# Nanobody substitutions against a YCII-related domain

The target is a YCII-related domain-containing protein from unclassified Armatimonadota.

Target sequence: MIASLILAGISALAMTVPNKVSAQEPEFKMRNYILCVLETAPNAPLVESVVLNELQADHLEFLEGLRKQKRALAIGPLEEAGTMRGLVFFDAEKVDKPKEWMASEPMIKRGLLKPRFVTWYASDKTFRPGGEFLDLEALWFAKLDRPEGLPALDAATSQALGEAHMANINLMAKEEILLAAGPMGEDAGNWRGIYIFADRERAEIEAAVMRDAMFKQGRLKLGLYRWYTSRGTFGPVEGS

Starting nanobody, numbered sequentially like the target: EVQLVESGGGLVQAGGSLRLSCVASGIRLGRSQNAWYRQPPGNERDWVATIIVWYQFYADSVKGRFTVSRDNAKNTLYLQMNSLEPEDTATYYCWDKKRSIWGQGTLVTVSS

Predicted structure:
Amino acid sequence: MIASLILAGISALAMTVPNKVSAQEPEFKMRNYILCVLETAPNAPLVESVVLNELQADHLEFLEGLRKQKRALAIGPLEEAGTMRGLVFFDAEKVDKPKEWMASEPMIKRGLLKPRFVTWYASDKTFRPGGEFLDLEALWFAKLDRPEGLPALDAATSQALGEAHMANINLMAKEEILLAAGPMGEDAGNWRGIYIFADRERAEIEAAVMRDAMFKQGRLKLGLYRWYTSRGTFGPVEGS
Amino acid sequence: EVQLVESGGGLVQAGGSLRLSCVASGIRLGRSQNAWYRQPPGNERDWVATIIVWYQFYADSVKGRFTVSRDNAKNTLYLQMNSLEPEDTATYYCWDKKRSIWGQGTLVTVSS
Repeated sequence: MIASLILAGISALAMTVPNKVSAQEPEFKMRNYILCVLETAPNAPLVESVVLNELQADHLEFLEGLRKQKRALAIGPLEEAGTMRGLVFFDAEKVDKPKEWMASEPMIKRGLLKPRFVTWYASDKTFRPGGEFLDLEALWFAKLDRPEGLPALDAATSQALGEAHMANINLMAKEEILLAAGPMGEDAGNWRGIYIFADRERAEIEAAVMRDAMFKQGRLKLGLYRWYTSRGTFGPVEGS
Repeated sequence: EVQLVESGGGLVQAGGSLRLSCVASGIRLGRSQNAWYRQPPGNERDWVATIIVWYQFYADSVKGRFTVSRDNAKNTLYLQMNSLEPEDTATYYCWDKKRSIWGQGTLVTVSS
């Protein structure tokens, strides 16, 4: 929980200082978002290239419509991500409306794509207004999975790993390499979280992640995929 | 130094095929948008095709005959041109939107 790490440090000196010195910083809150992963459908039909090009135009018009109607906060394609072809982050906390809206999506209706919906818990400051719909910038989408069959940890070890995990998340945010992070909802199974990274070299990102004992000890696995969305949708954490 | 270098042009008979390549150095293709343009002799530069990630867009005059693609590992943009017509005769240019740079061009001549 990235957004919850700013704990009020209470010092003896703070108890004696007049409160009028501090300006109140903007407070962020955690909220649910619905993420739709657009995947290549199993047994997708073969489609003539001219027809596919027309479906592409309808597909892009549909997605742009989600932004114009303020239903989606971020939309864009994944590259070299296996069957995952794109992401849609909805301005919605429950799946009902996103599921209803995506039922009309032209490539989904034609059986070329299928949607997968998951709940994501993240800061209400995660998304900024983006620029033009197809004026894309490159980012990294990180999918954090928990491997099956991990042995249980005692409470002290589990607490220490959790603290180190959160410390590295905060360090990556301070370094401005990490632009967003948050855990998945209970409906996502072993998919435990998402990071969004700035456009740095893959090796730099992987090195930063591997500072975290959760990854070093194999308690989390990193899937790192090139993702594109409208320029300016993300920026450094806490208003940089 | 940042460069885009096109190759694969030449003389071909109508109905034939060519594959153009554009190799980038000093930049990485695939950071946003890449395109092919062409300039017929004595005319202005016309848009041919654009690739945005896995989306491909074509001018009406080339739909169904040309295919744009990109190989990020080779840092190379391609234009596969099939069923060539004399009207396709032009110098073909590679373009990168992020840096707003052009290649030097490669000449394609289609004879009847």

All structures and outcomes here come from computer predictions, and none is a measurement.

1. In the R28E/W54L candidate, the predicted interaction with the target is greatly weakened. In the starting nanobody, R28 in CDR1 has no stable contact, while W54 in CDR2 rests against the target's P77 and R85 and hydrogen-bonds to the backbone of L78 and R85. Leucine has neither tryptophan's broad ring nor its NH group, which may matter, but the candidate cannot be placed reliably and neither substitution is tested alone.

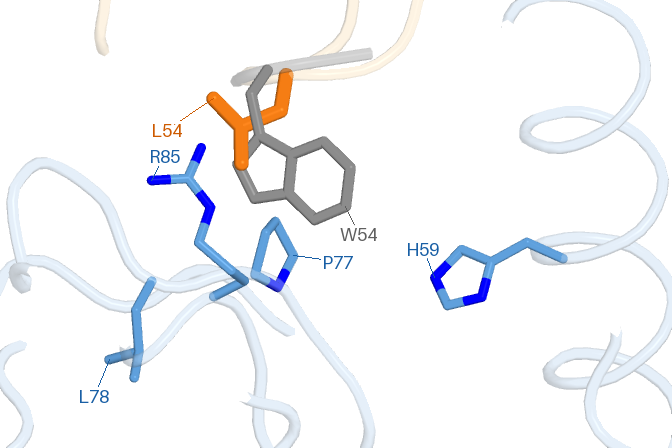
W54L near target H59, P77, L78 and R85, with the old side chain in gray, the new one in orange and the target's residues in blue. The close-ups each come from a single predicted structure, whose polar contacts are dashed; a bond that most other predictions lack is treated as absent in the text.

2. The computed outcome of F57M/K97N for engagement of the target is a large loss. The binder's F57, in CDR2, lies against the target's L60 and L134, and K97 in CDR3 forms a salt bridge with the target's D135. The pair trades a rigid ring for a flexible chain and removes a positive charge. No dependable binding mode emerges, so either could be responsible.

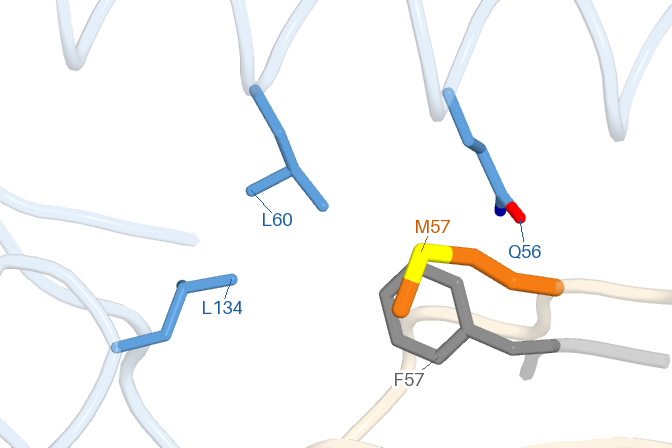
F57M near target Q56, L60 and L134.

3. R31V/Y55F appears to impair predicted binding severely. The binder's R31, in CDR1, pairs with the target's D199. Y55 in CDR2 sits against the target's helical Q56, H59 and L60 and the strand residue P77, and hydrogen-bonds to H59. Valine cannot form the salt bridge, and phenylalanine keeps the ring but lacks the hydroxyl. The candidate's position is too uncertain to show which loss counts.

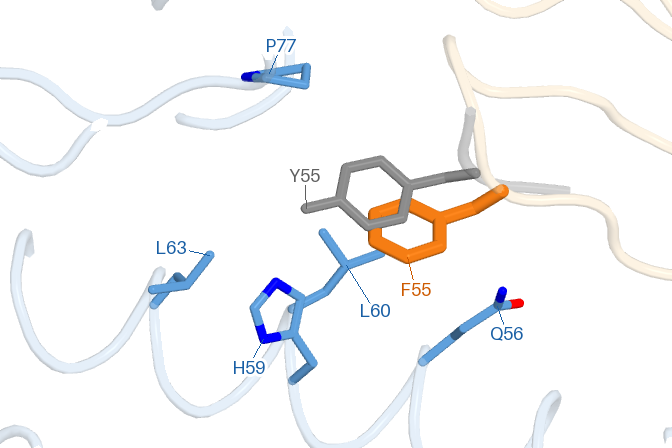
Y55F near target Q56, H59, L60, L63 and P77.

4. With I52D/Q56T, both in CDR2, the modelled interaction is much weaker. The binder's I52 nestles against the target's L134 and L136, while its Q56 makes backbone hydrogen bonds with the target's N53 and Q56. Burying a charged aspartate against leucines is usually costly, which makes I52D a plausible culprit, though the pair gives no trustworthy pose to check.

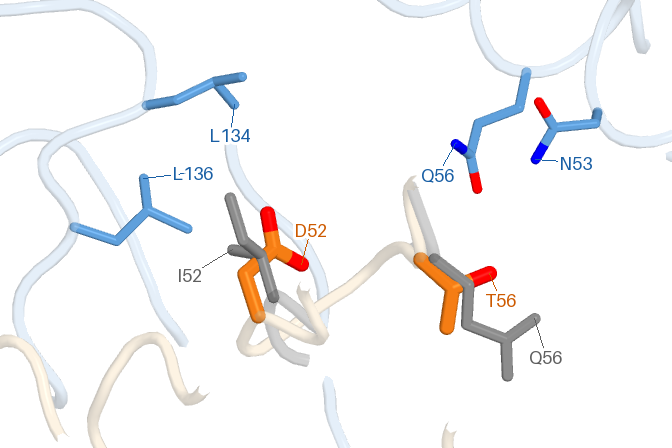
I52D/Q56T laid onto the earlier design's pose, near target N53, Q56, L134 and L136.

5. The predicted result of V53E/F57G is a steep drop in engagement. The binder's V53, in CDR2, fits against the target's P77, E79 and Y228, so glutamate would bring a negative charge next to E79. Glycine at binder position 57 removes the ring that covers the target's L60 and L134. Both look unfavorable, but the candidate has no convincing placement, and the starting nanobody stays ahead.

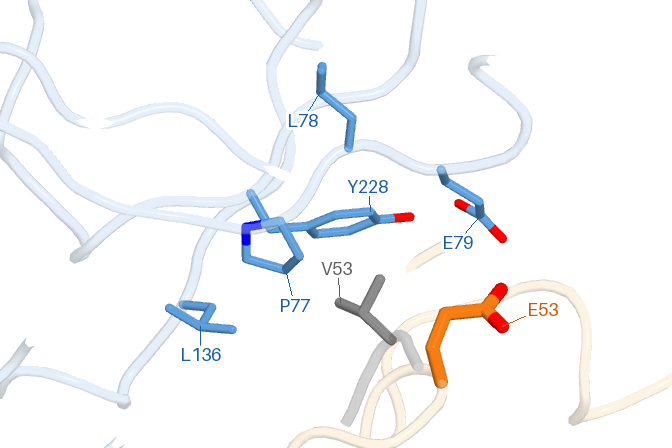
V53E near target P77, L78, E79, L136 and Y228.

6. R31E appears to improve predicted binding to the target. The binder's arginine pairs with the target's D199 but also sits near the positive R226. Glutamate instead forms a salt bridge with the target's R231 and a backbone-to-backbone hydrogen bond with L136, though it lies near the negative D199. The binder's R28 takes over the pairing with D199, and F57 gains contact with the target's Q56 and A57. In exchange, the binder loses the G30 hydrogen bond to target Y228, the I52 contact with L136 and the K97 bridge to D135. The new charge pairing seems to outweigh these losses, and R31E is carried forward in the best design so far.

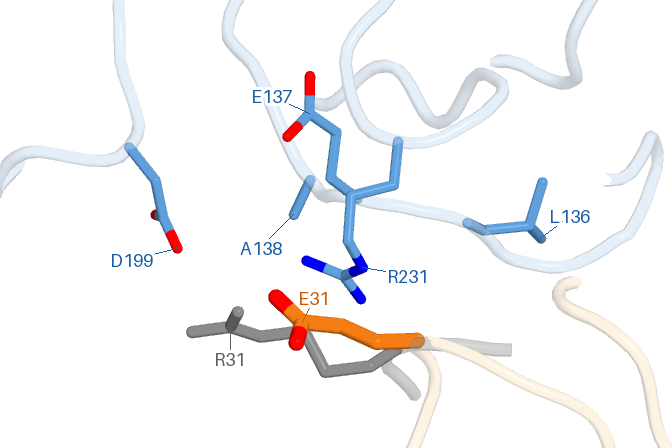
R31E, with the old binder laid onto the new pose, near target L136, E137, D199 and R231.

7. In the Y55W/Q56K candidate, the predicted interaction is far weaker than in the best design so far. Tryptophan still reaches the target's L60 and P77, but loses tyrosine's packing with Q56 and H59 and its hydrogen bond to H59. The binder's new K56 only grazes the target's Q56, losing the backbone hydrogen bond there, and W54 no longer bonds to the target's L78. A bulkier ring may be unsettling this stretch of CDR2.

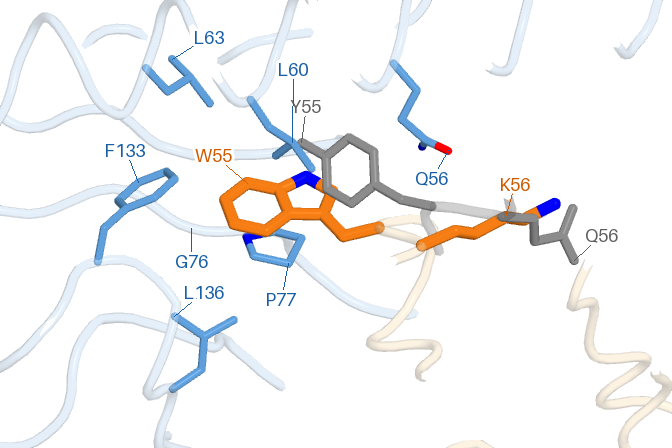
Y55W/Q56K near target Q56, L60, L63, P77 and L136.

8. The computed outcome of Y55W alone is a large loss. The tryptophan has plenty to touch, lying against the target's H59, L60, L63, G76 and P77, but it gives up the hydrogen bond to H59 and the contact with Q56. Extra nonpolar surface does not seem to replace tyrosine's fit, and this substitution is enough to do serious damage without Q56K.

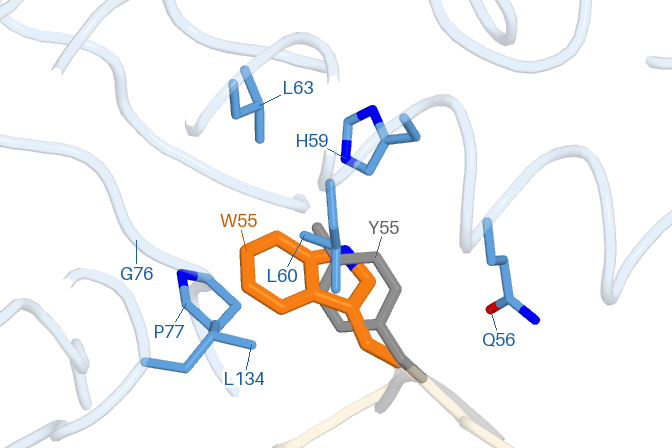
Y55W near target Q56, H59, L60, L63, G76 and P77.

9. V53A/Q56K appears to improve predicted binding greatly. Locally, little changes: the binder's A53 touches the target's P77, E79 and Y228 just as valine does, and K56 keeps the backbone hydrogen bond to the target's Q56. However, the pose shifts. The binder's E31 now rests against the target's W140, forms a salt bridge with R202 and makes a backbone hydrogen bond to R226. The like-charge pairings of binder E31 with target D199 and binder R28 with target R226 disappear, as does R28's bridge to D199. The smaller alanine may let the nanobody settle differently, but the credit cannot be divided between the substitutions. Both join R31E in the best design so far.

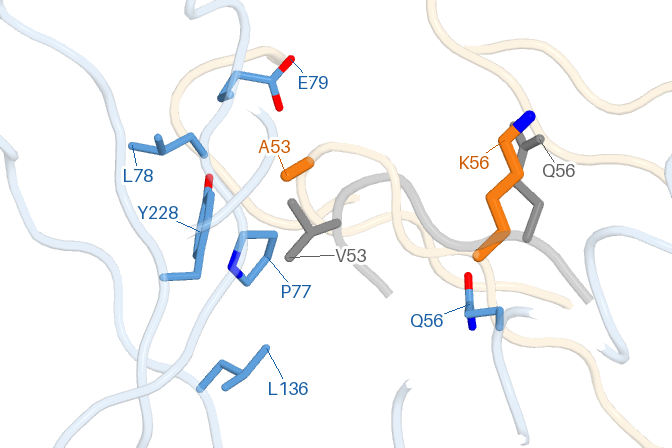
V53A/Q56K near target Q56, P77, E79, L136 and Y228.

10. In the G30D/E31L candidate, the modelled interaction is sharply weakened. The binder's G30, in CDR1, only brushes the target's E79, R226 and Y228, and aspartate adds bulk and negative charge near E79. Leucine at binder position 31 might still pack with the target's W140, but cannot pair with R202. Either change could hurt, and no reliable pose is found.

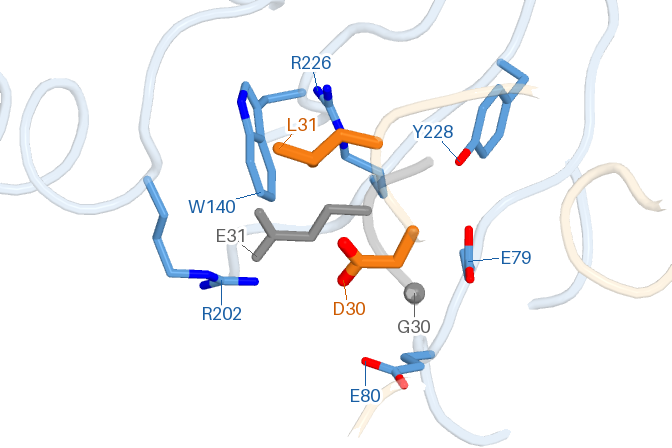
G30D/E31L near target E79, W140, R202, R226 and Y228.

11. The predicted outcome of Y55A/Y58W is a major loss of engagement. Alanine keeps only a faint contact with the target's Q56, leaving the tyrosine's site largely empty, and the binder's neighboring W54 loses touch with the target's H59 and M107. At CDR2 position 58, tryptophan meets the target's N53 just as tyrosine does. The contacts point toward Y55A as the cause, and a new bridge from binder R28 to target E80 does not compensate.

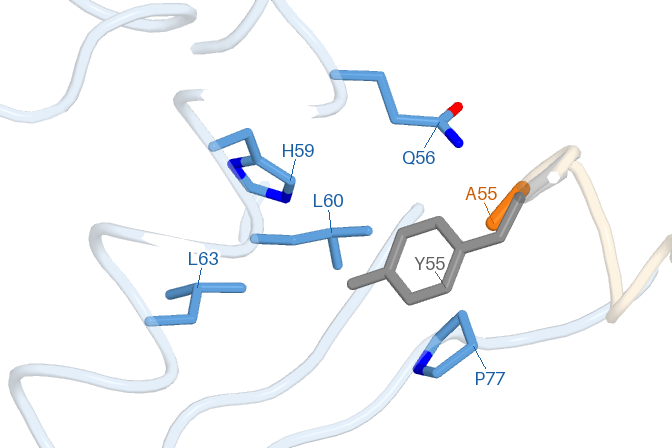
Y55A near target Q56, H59, L60, L63 and P77.

12. Y55T appears to impair predicted binding heavily. Threonine has a hydroxyl, but on a short side chain that makes no bond to the target's H59 and only skims Q56, L60 and P77. The binder's F57 picks up the target's L134, without rescuing the candidate. The site seems to need tyrosine's reach and ring as well as a polar group.

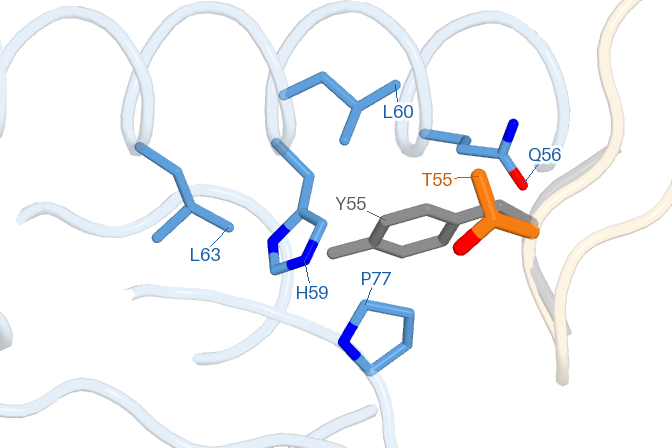
Y55T near target Q56, H59, L60, L63 and P77.

13. With Y55L/F57L, the predicted interaction is weakened. The binder's L55 retains only the target's L60 from the tyrosine's contacts. L57 leaves that same L60 and just brushes L134, while the binder's W54 loses the target's M107. Leucines keep this face nonpolar, but apparently cover it less well than the aromatic rings do.

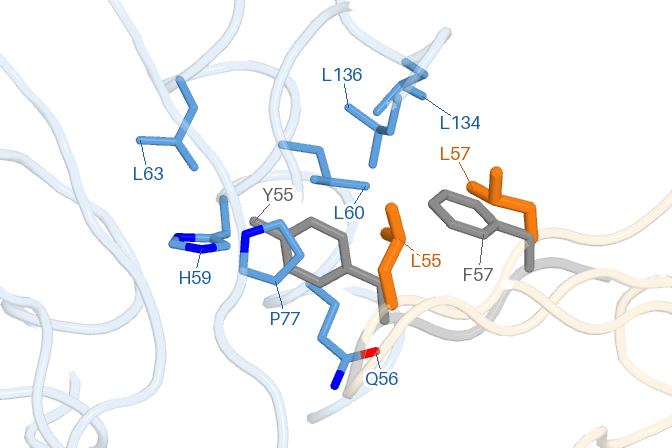
Y55L/F57L near target Q56, H59, L60, P77 and L134.

14. The computed outcome of Y55W/K56Y is a loss. The binder's W55 spreads across the target's L60, L63, G76, P77, L134 and L136, but misses H59. Its Y56 keeps the backbone bond to the target's Q56, packs against that residue and N53, and hydrogen-bonds to N53. Binder R28 also gains target E80, and F57 gains L134. The setback is milder than for earlier tryptophan candidates, though the background differs, so K56Y cannot be credited. More contact does not ensure a better prediction.

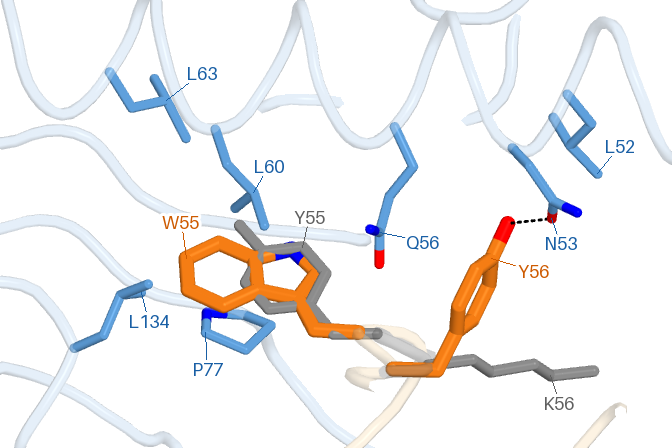
Y55W/K56Y near target N53, Q56, L60, L63, P77 and L134.

15. F57V appears to impair predicted binding to the target. Valine loses the phenylalanine's contact with the target's L60 and makes only glancing contact with L134. The binder's Y55 also changes partners, leaving the target's Q56 and H59, hydrogen bond included, for L134 and L136. A new bridge from binder R28 to target E80 does not make up for this. F57 may therefore help hold the tyrosine in place.

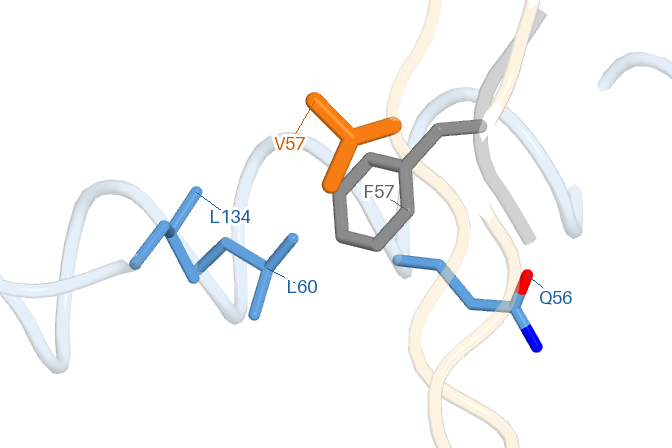
F57V near target Q56, L60 and L134.

16. In the Y55R/K97R candidate, the modelled interaction is greatly weakened. The nanobody adopts a different pose, in which R55 abandons the tyrosine's contacts and hydrogen-bonds to the backbone of the target's R85, close to that residue's positive charge. Binder position 97 moves from an unfavorable spot near the target's R231 to a salt bridge with E61. That pairing probably cannot repay the loss of the original CDR2 fit.

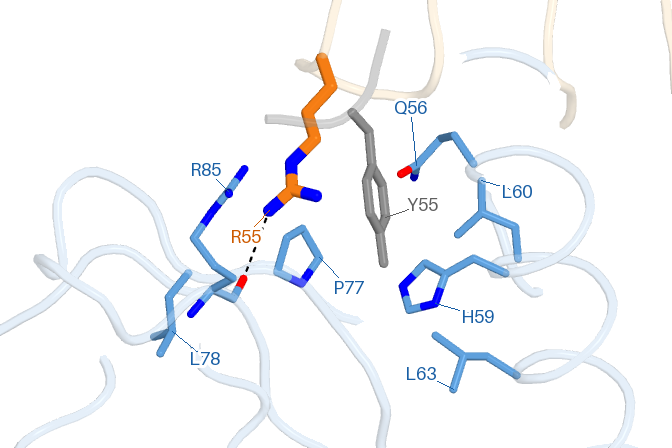
Y55R near target Q56, H59, L60, P77 and R85.

17. The predicted outcome of Y55I/F57V is a large loss. Isoleucine keeps the target's L60 and P77 but not Q56 or H59, and the binder's V57 has no lasting contact. The binder's K56 loses its backbone hydrogen bond, W54 trades the target's M107 for L60, and R28 gains a bridge to E80. The drop exceeds that of F57V alone, suggesting that replacing the tyrosine adds its own cost.

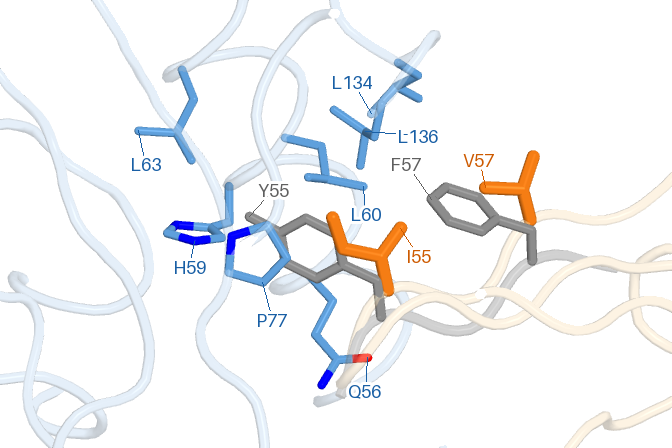
Y55I/F57V near target Q56, H59, L60, P77 and L134.

The best design overall is candidate 9, which carries R31E/V53A/Q56K. Its interface is modelled with confidence, and it is predicted to bind far better than the starting nanobody.

Final sequence: EVQLVESGGGLVQAGGSLRLSCVASGIRLGESQNAWYRQPPGNERDWVATIIAWYKFYADSVKGRFTVSRDNAKNTLYLQMNSLEPEDTATYYCWDKKRSIWGQGTLVTVSS

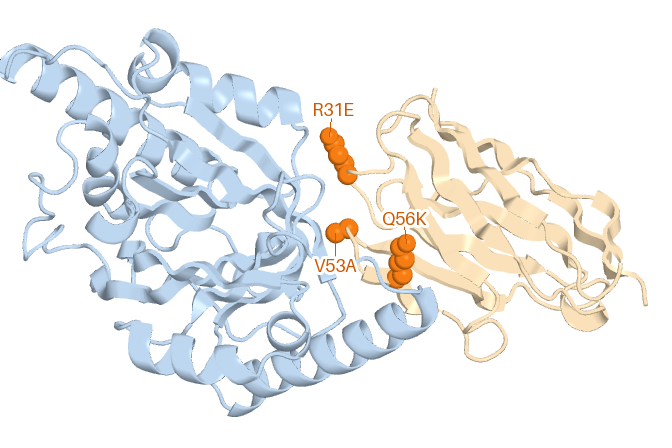
The whole final complex, with the target in pale blue, the binder in pale orange and side chains that differ from the start as orange spheres.

Against this target, the predictions favor an aromatic core in CDR2. The clearest preference is for tyrosine at binder position 55, lying against the target's Q56, H59, L60 and P77 and hydrogen-bonding to H59. Every candidate that replaces it fares worse. Phenylalanine at binder position 57 covers the target's L60 and seems to support that tyrosine. The binder's W54 meets the target's H59, P77, R85 and M107, and its I52 meets L136 and Y228, although neither is tested alone.

Around this core, the predictions favor glutamate at binder position 31, facing the target's R202 and W140, and the combination of a small alanine at 53 with lysine at 56. The final model also uses contacts that no substitution probes: binder S32 and Q33 with target Y228 and L136, Y58 with target N53, framework R70 and N72 with target E79, and CDR3's K98 and R99 with target E201.

The predictions argue against shrinking or enlarging the binder's Y55 and against removing the ring at 57. More tentatively, since these changes come only in pairs, they disfavor acidic side chains at binder positions 30, 52 and 53 and nonpolar ones at 31.